The surface this nanobody covers on a thioesterase from Mucilaginibacter is mostly a set of strands, bordered by loops and a stretch of helix. Every structure and outcome here is computed, and none rests on a binding measurement.

Target sequence: MEELTICYEYDFALTVRKKNGRLYKNHHIGAIGISFSTALFDAYTILKKQKCEILAINHVKAKSIAFAFDKDGAAVKISLKDRPPVMPDDYEKELSRLPKKH

Starting nanobody: QVQLVESGGGLVQPGGSLRLSCVASGFTHSSYITNWFRQAPGKEREFVAGVIWFLEKEYYADSVKGRFTVSRDDAKNTVYLQMNSLKPEDTGVYYCKRFRVISDPELWGQGTQVTVSS

Computed backbone of the complex, before any changes:
Amino acid sequence: MEELTICYEYDFALTVRKKNGRLYKNHHIGAIGISFSTALFDAYTILKKQKCEILAINHVKAKSIAFAFDKDGAAVKISLKDRPPVMPDDYEKELSRLPKKH
Amino acid sequence: QVQLVESGGGLVQPGGSLRLSCVASGFTHSSYITNWFRQAPGKEREFVAGVIWFLEKEYYADSVKGRFTVSRDDAKNTVYLQMNSLKPEDTGVYYCKRFRVISDPELWGQGTQVTVSS
Repeated sequence: MEELTICYEYDFALTVRKKNGRLYKNHHIGAIGISFSTALFDAYTILKKQKCEILAINHVKAKSIAFAFDKDGAAVKISLKDRPPVMPDDYEKELSRLPKKH
Repeated sequence: QVQLVESGGGLVQPGGSLRLSCVASGFTHSSYITNWFRQAPGKEREFVAGVIWFLEKEYYADSVKGRFTVSRDDAKNTVYLQMNSLKPEDTGVYYCKRFRVISDPELWGQGTQVTVSS
């Protein structure tokens, strides 16, 4: 029996300070991870390259997914509608775990 | 505007090596799966190799196992296909296909030609 690795796809709605110094509410960015923390770190890494600072997590939509292989061997994403995604209890705690800006 | 661009193809002799690149630009979301395909004239497109990034899981068609390696450079948002010990049967146009998060359309590049000929 092949074991599927369950992952979570998140859509983060963030308050960010962009390169120009202005604040933008509900800046959306998506990420996939084996946990909320790993997905959030991936989103952080992308935004850091864009010189954007995350100030708050306003809202998160999520779903459970897995990766399967088709008959030709290529990986495809499938949605696990019957499996609720993992969500943190405290967004601010998760945000505090990100690397600090100097 | 997101674009995928394959590059690095060329003409090589059998036994030679090439490294292909798949670069995504205009990027607003992470890409977590990259699959490489190839198509020779008059043949159907076939899977070659791919990677699921955060699982560190690489996978290869039997015809290329041991000769091809997939890798990535996250800073450049680039996936590479290192092709060693090339054979005439590897000739074709190589395409990358990357899945993006959160309901984005599937993205294909324009392809890069690889020709292995003595």

Both chains are numbered sequentially, without an antibody numbering scheme. Replacements are always in the binder, and each candidate is compared with the parent, the best design so far.

What follows from F to M at position 27, I to Y at 52, K to L at 57 and V to H at 101?

Prediction: Affinity falls in the model, and the candidate has no reliable pose. In the parent, CDR2 residues I52 and K57 cover target F67, A75 and F69, while V101 in CDR3 rests on target G30 and A31. F27 has no steady partner. Larger rings at 52 and 101 may fit poorly, but no single replacement can be blamed.

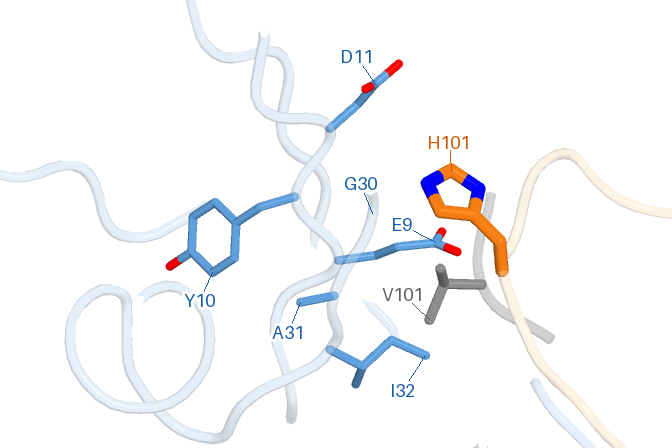
V to H at 101 near target E9, G30 and A31, with the old side chain gray, the new one orange and the target blue. Throughout, dashed lines are the polar contacts of just the one model drawn; the text goes by what most predictions agree on, which may be fewer bonds.

How does H to I at position 29 fare?

Prediction: The computed affinity falls, and the placement becomes uncertain. This CDR1 histidine only grazes target I46, so its contacts do not explain the loss.

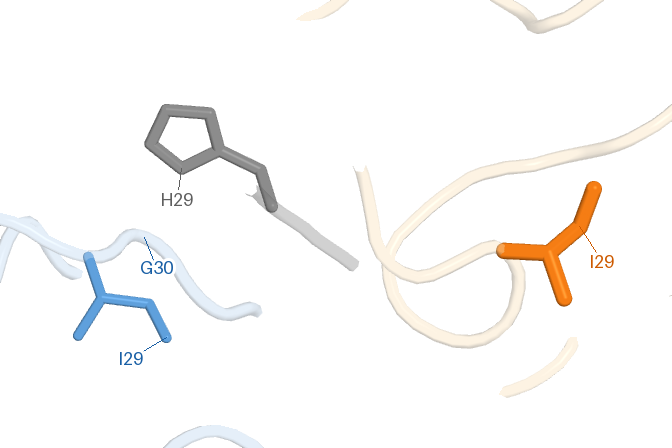
H to I at 29, overlaid on the parent's pose near target I29 and G30.

What about F to H at position 54, L to I at 55, Y to F at 59 and I to Y at 102?

Prediction: Predicted affinity falls, with no dependable pose. All four original residues touch the target: F54 at C7, I32 and F67, L55 at T5, Y59 at F69, A74 and A75, and I102 at E9 through D11. A more polar histidine may suit the first, greasy patch less well, though its effect is not isolated.

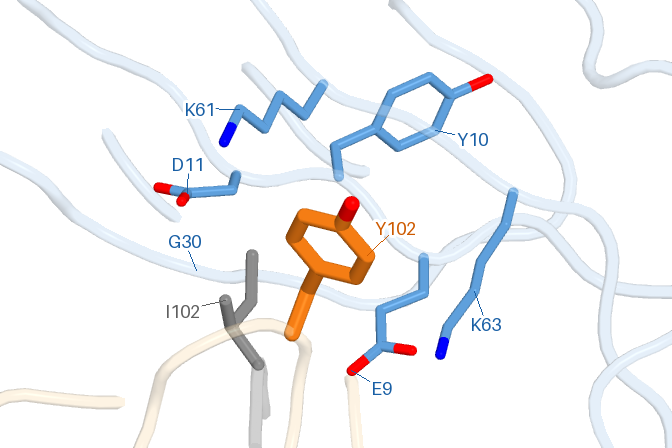
I to Y at 102 beside target E9, Y10 and D11.

What happens with T to I at position 28 and L to I at 55?

Prediction: Predicted affinity stays about level, and the parent is kept. Position 28 makes no steady contact either way, and I55 lies against target T5 just as leucine does. The replacement at 55 therefore seems an unlikely cause of the previous loss.

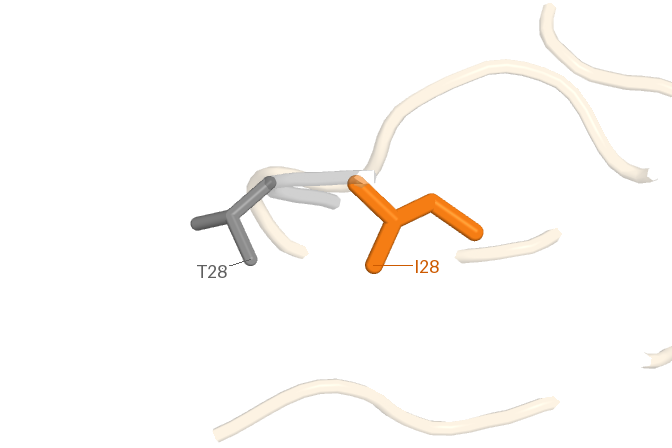
T to I at 28, with the parent overlaid on the new pose and no target residue close enough to draw.

How does the binder take Y to W at position 32, N to W at 35, F to Y at 54 and I to K at 102?

Prediction: Modelled affinity falls, and no clear docking emerges. In the parent's CDR1, Y32 hydrogen-bonds to target D42 and the backbone of target I32, and N35 to the backbone of target A75. Tryptophans could crowd these sites, while the replacements at 54 and 102 add polarity to packing positions.

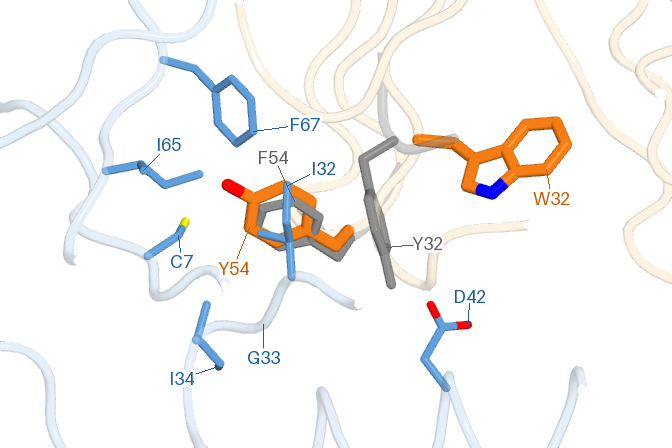
F to Y at 54 and Y to W at 32, overlaid on the parent's pose near target I32, D42 and F67.

What comes of N to Y at position 35 with K to M at 57?

Prediction: The pair makes predicted affinity fall and leaves the pose unresolved. The compact N35 sits against target A74 and bonds to the neighboring backbone, while K57 lies on target F69. Either replacement could disturb this edge of the site.

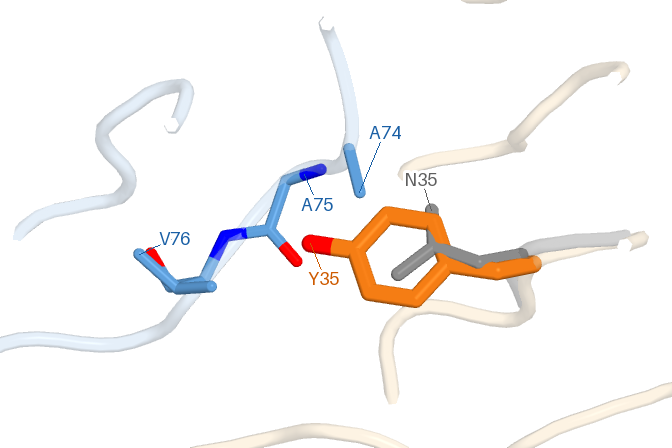
N to Y at 35, overlaid on the parent's pose beside target A74, A75 and V76.

What does F to I at position 99 do?

Prediction: Predicted affinity rises, and this candidate becomes the parent. F99 in CDR3 merely brushes target A75, and I99 has no steady contact, but binder V101 now reaches target E9. The benefit is probably indirect, with the smaller side chain letting the loop settle differently.

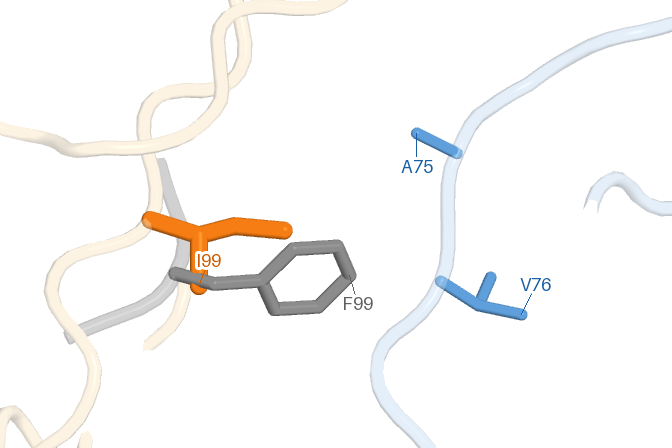
F to I at 99 near target A75 and V76.

How does I to V at position 52 compare?

Prediction: Affinity is predicted to fall, and the model cannot place the binder with confidence. I52 packs against target F67 and A75. Valine is one carbon shorter and may fail to span the two.

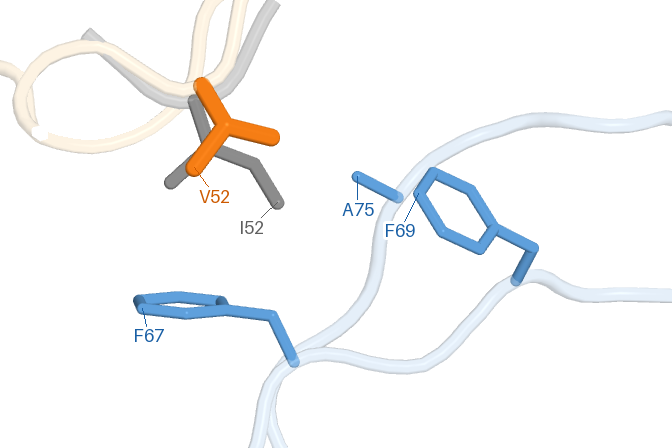
I to V at 52 beside target F67, F69 and A75.

And I to E at position 52?

Prediction: Computed affinity falls sharply, again without a trustworthy pose. Glutamate would bring a charge against target F67 and A75, whose side chains cannot compensate for the water it must shed. Losing hydrophobic character here appears costlier than losing a little length.

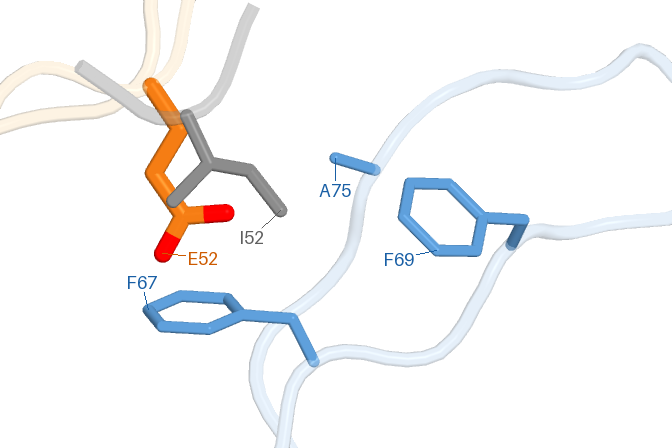
E in place of I at 52, overlaid on the parent's pose near target F67, F69 and A75.

What if I to V at position 52 comes with F to Y at 54?

Prediction: There is a large fall in predicted affinity, and the docking is unclear. Here the parent's F54 touches target C7, G33, I34 and F67. The loss exceeds that from V52 alone, suggesting that an added hydroxyl is unwelcome on this largely nonpolar patch.

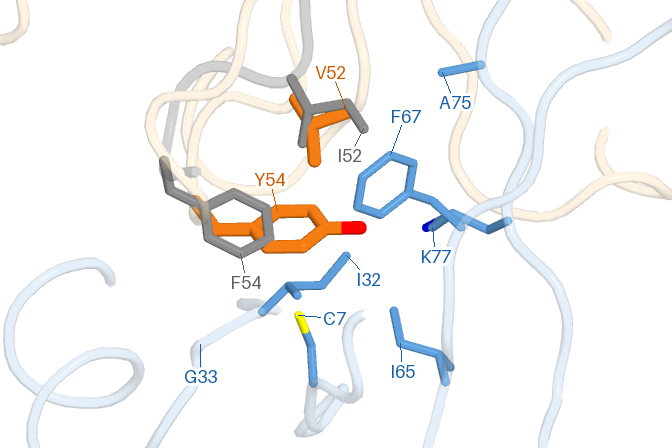
F to Y at 54 and I to V at 52 near target C7, I32, F67 and A75.

Where do H to S at position 29, R to V at 100 and I to F at 102 lead?

Prediction: Modelled affinity rises, and all three are carried forward. S29 settles against target G30, and V100 makes a backbone hydrogen bond to target K77, where arginine had no steady contact. I102 touches only target G30 in this parent, whereas F102 bonds through its backbone to target E9 and packs on target E9, Y10, D11 and K63. A broad ring can cover the carbon portions of such polar side chains, but the three replacements share the credit.

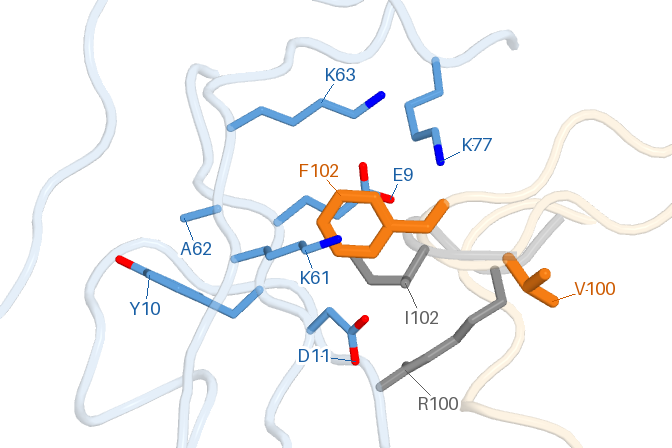
I to F at 102 and R to V at 100 near target E9, Y10, K63 and K77, with the parent overlaid on the new pose.

What results from Y to F at position 32, N to I at 35, I to Y at 99 and V to Y at 101?

Prediction: Predicted affinity falls steeply, and no convincing pose remains. The replacements at 32 and 35 remove hydrogen-bonding groups. The tyrosines add bulk where I99 now meets target K77 and V101 covers target E9 and G30 through I32. Either change could contribute.

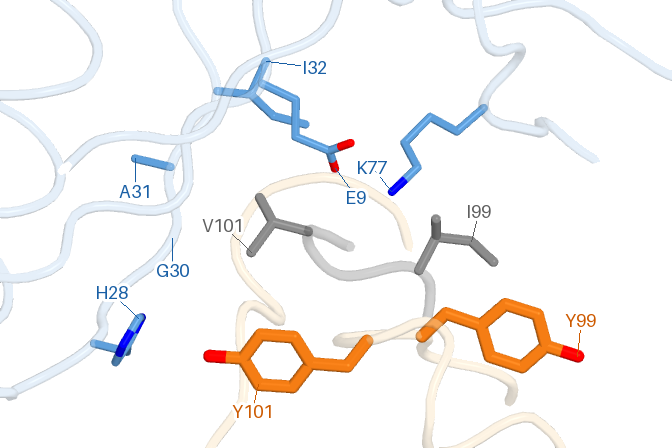
V to Y at 101 and I to Y at 99, overlaid on the parent's pose near target E9, G30 and K77.

What does V to Y at position 101 do alone?

Prediction: Expected affinity falls, though less than with all four. Tyrosine keeps target E9 and G30 and reaches target D11, but gives up target A31 and I32. Binder Y32 also loses its bond to target D42. The ring seems too large to sit as closely as valine.

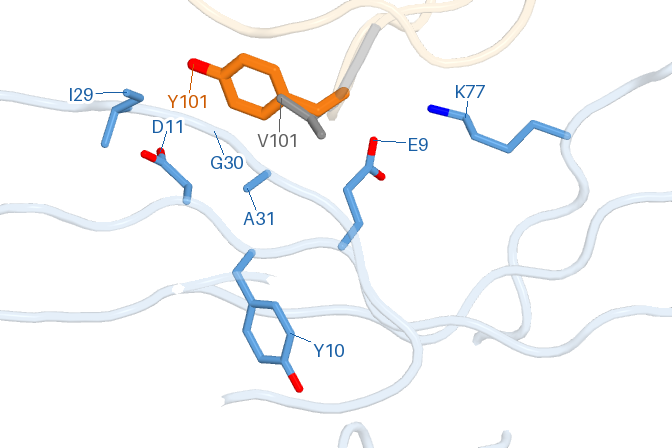
V to Y at 101 beside target E9, D11, G30 and A31.

How do Y to F at position 32, F to V at 54, E to T at 58 and V to A at 101 work together?

Prediction: Predicted affinity rises, giving a new parent. F32 lacks the tyrosine's hydrogen bonds but packs against target I32, I65, A66, F67 and K77. Binder S30 gains contact with target A31 and bonds to the backbone at target G30 and I32. V54 covers target I32 and G33, A101 keeps all of valine's partners, and position 58 stays out of contact. Smaller side chains may let CDR1 seat more closely, though no replacement is isolated.

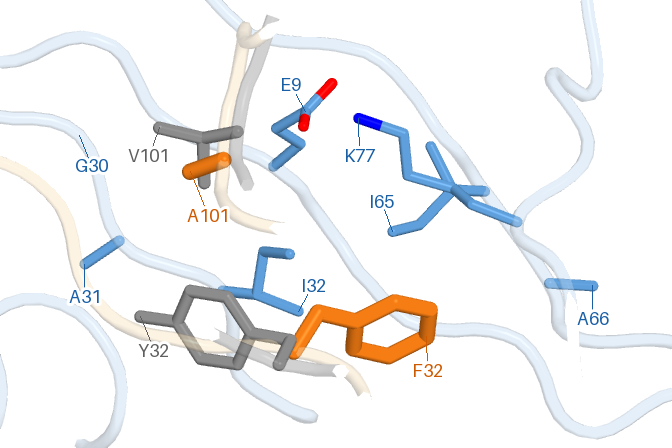
Y to F at 32 and V to A at 101 near target E9, G30, I32 and I65.

What is the effect of I to T at position 33 and N to R at 35?

Prediction: Computed affinity falls a long way. I33 packs on target A75 and V76, while the smaller, polar threonine hardly reaches the first. R35 still touches target A74 but loses the bond to the backbone of target A75. Framework residue F37 also leaves target A74, so the long arginine may be pushing this edge apart.

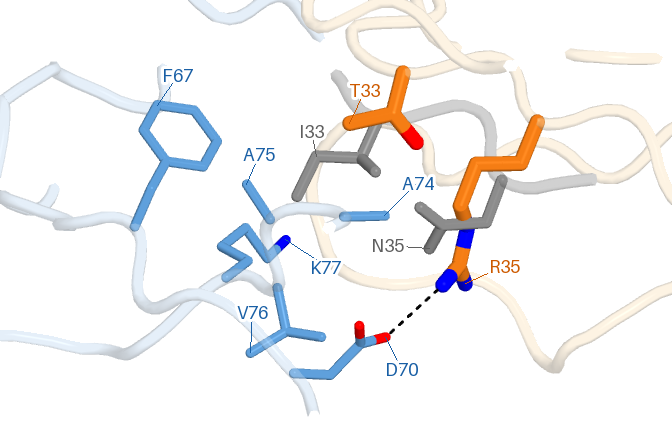
N to R at 35 and I to T at 33 beside target A74, A75 and V76.

What about S to T at position 31 and F to I at 32?

Prediction: Affinity rises in the model, and both replacements are kept. T31 only skims target I32. Binder I32 touches target E9, I32 and F67, fewer partners than phenylalanine has, but binder I33 and V54 both gain target F67. Some contacts go, including the bond from S30 to the backbone of target I32. Better shared packing around target F67 may outweigh those losses.

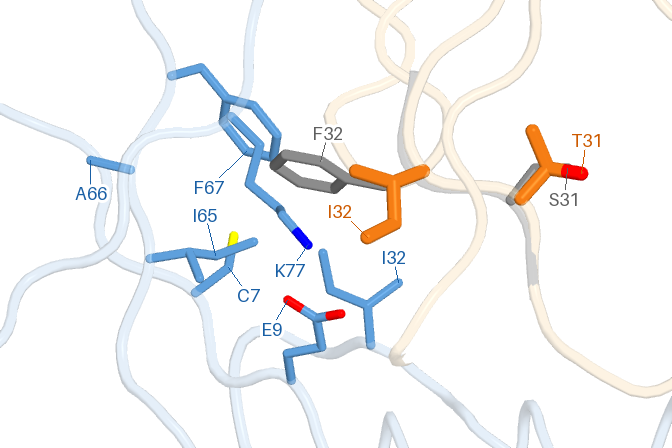
F to I at 32 and S to T at 31 near target E9, I32 and F67.

What happens with S to Y at position 29, I to H at 32, N to Y at 35 and F to D at 102?

Prediction: The fall in predicted affinity is large. D102 keeps the backbone bond to target E9 but loses the ring's packing and puts a negative charge beside that glutamate, a plausible source of repulsion. H32 bonds to the backbone of target I32 yet leaves target E9 and F67. Y29 loses serine's bond to target G30, while Y35 retains the bond to target A75.

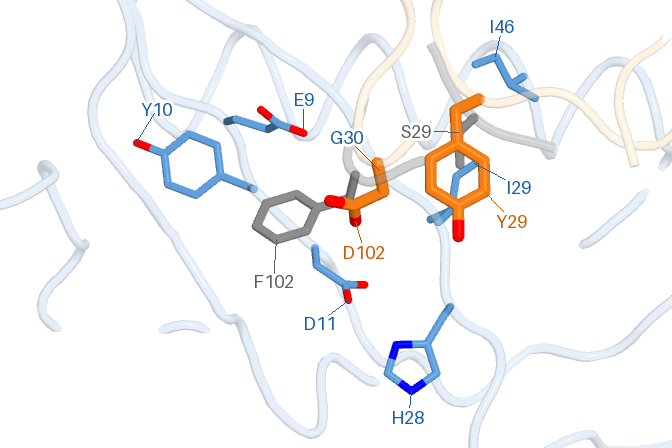
F to D at 102 and S to Y at 29 near target E9, D11, I29 and G30.

How do S to Y at position 29, I to V at 52 and L to T at 55 fare?

Prediction: Modelled affinity falls heavily. Y29 trades the hydrogen bond to target G30 for one to target D11. V52 loses target A75, while T55 loses target F67 and scarcely meets target T5. Binder S30, K57 and Y59 also shed contacts. Thinner CDR2 packing fits the earlier result for V52 alone, though the other replacements may add to it.

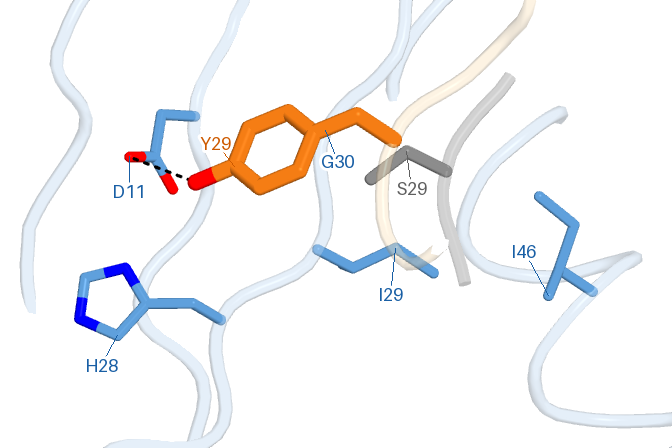
S to Y at 29 near target D11, I29 and G30.

What does S to F at position 30 do?

Prediction: Predicted affinity falls. F30 keeps the backbone-to-backbone bond with target G30 and adds packing on target I32, D42 and I46. However, it loses serine's side-chain bonds to target D42 and the G30 backbone. Covering an aspartate while removing its partner probably costs more than the packing returns.

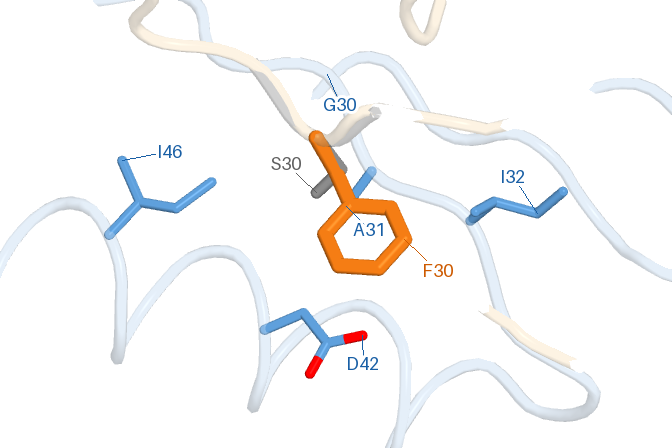
S to F at 30 beside target G30, D42 and I46.

The best design is the parent that gained T31 and I32. Its predicted affinity is far above that of the start, and its modelled interface is confident.

Final nanobody: QVQLVESGGGLVQPGGSLRLSCVASGFTSSTIITNWFRQAPGKEREFVAGVIWVLEKTYYADSVKGRFTVSRDDAKNTVYLQMNSLKPEDTGVYYCKRIVAFSDPELWGQGTQVTVSS

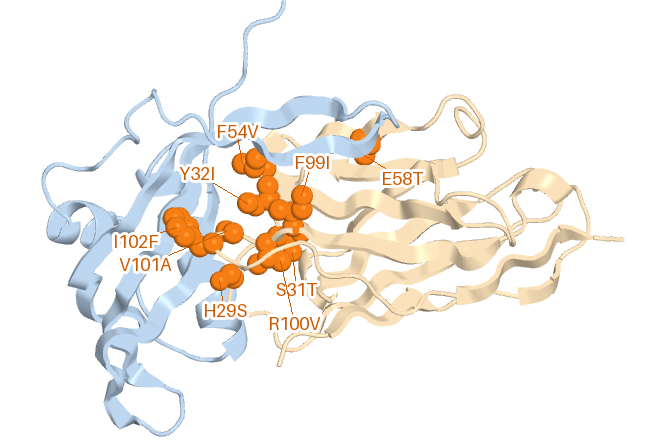
The final complex, with the target pale blue, the binder pale orange and side chains that differ from the start as orange spheres.

What does this target want from a binder?

The predictions favor moderately sized hydrophobic side chains around target I32, F67 and A75: isoleucine at binder positions 32, 33 and 52, supported by V54 and L55. Binder F37, F47, K57 and Y59 cover the neighboring stretch from target F69 to A75. Small polar residues suit the hydrogen-bonding sites, with S29 and S30 at target G30, S30 also at target D42, and N35 at the backbone of target A75. In CDR3, the models favor isoleucine at 99, a small residue at 101 and phenylalanine at 102, over target E9 through D11.

The clearest things to avoid, from single replacements, are a shorter or charged residue at 52, isoleucine at 29, phenylalanine at 30 and tyrosine at 101. Bulk at 35, tyrosine at 54 and an acid at 102 also look unfavorable in the predictions, but that evidence comes only from combined replacements.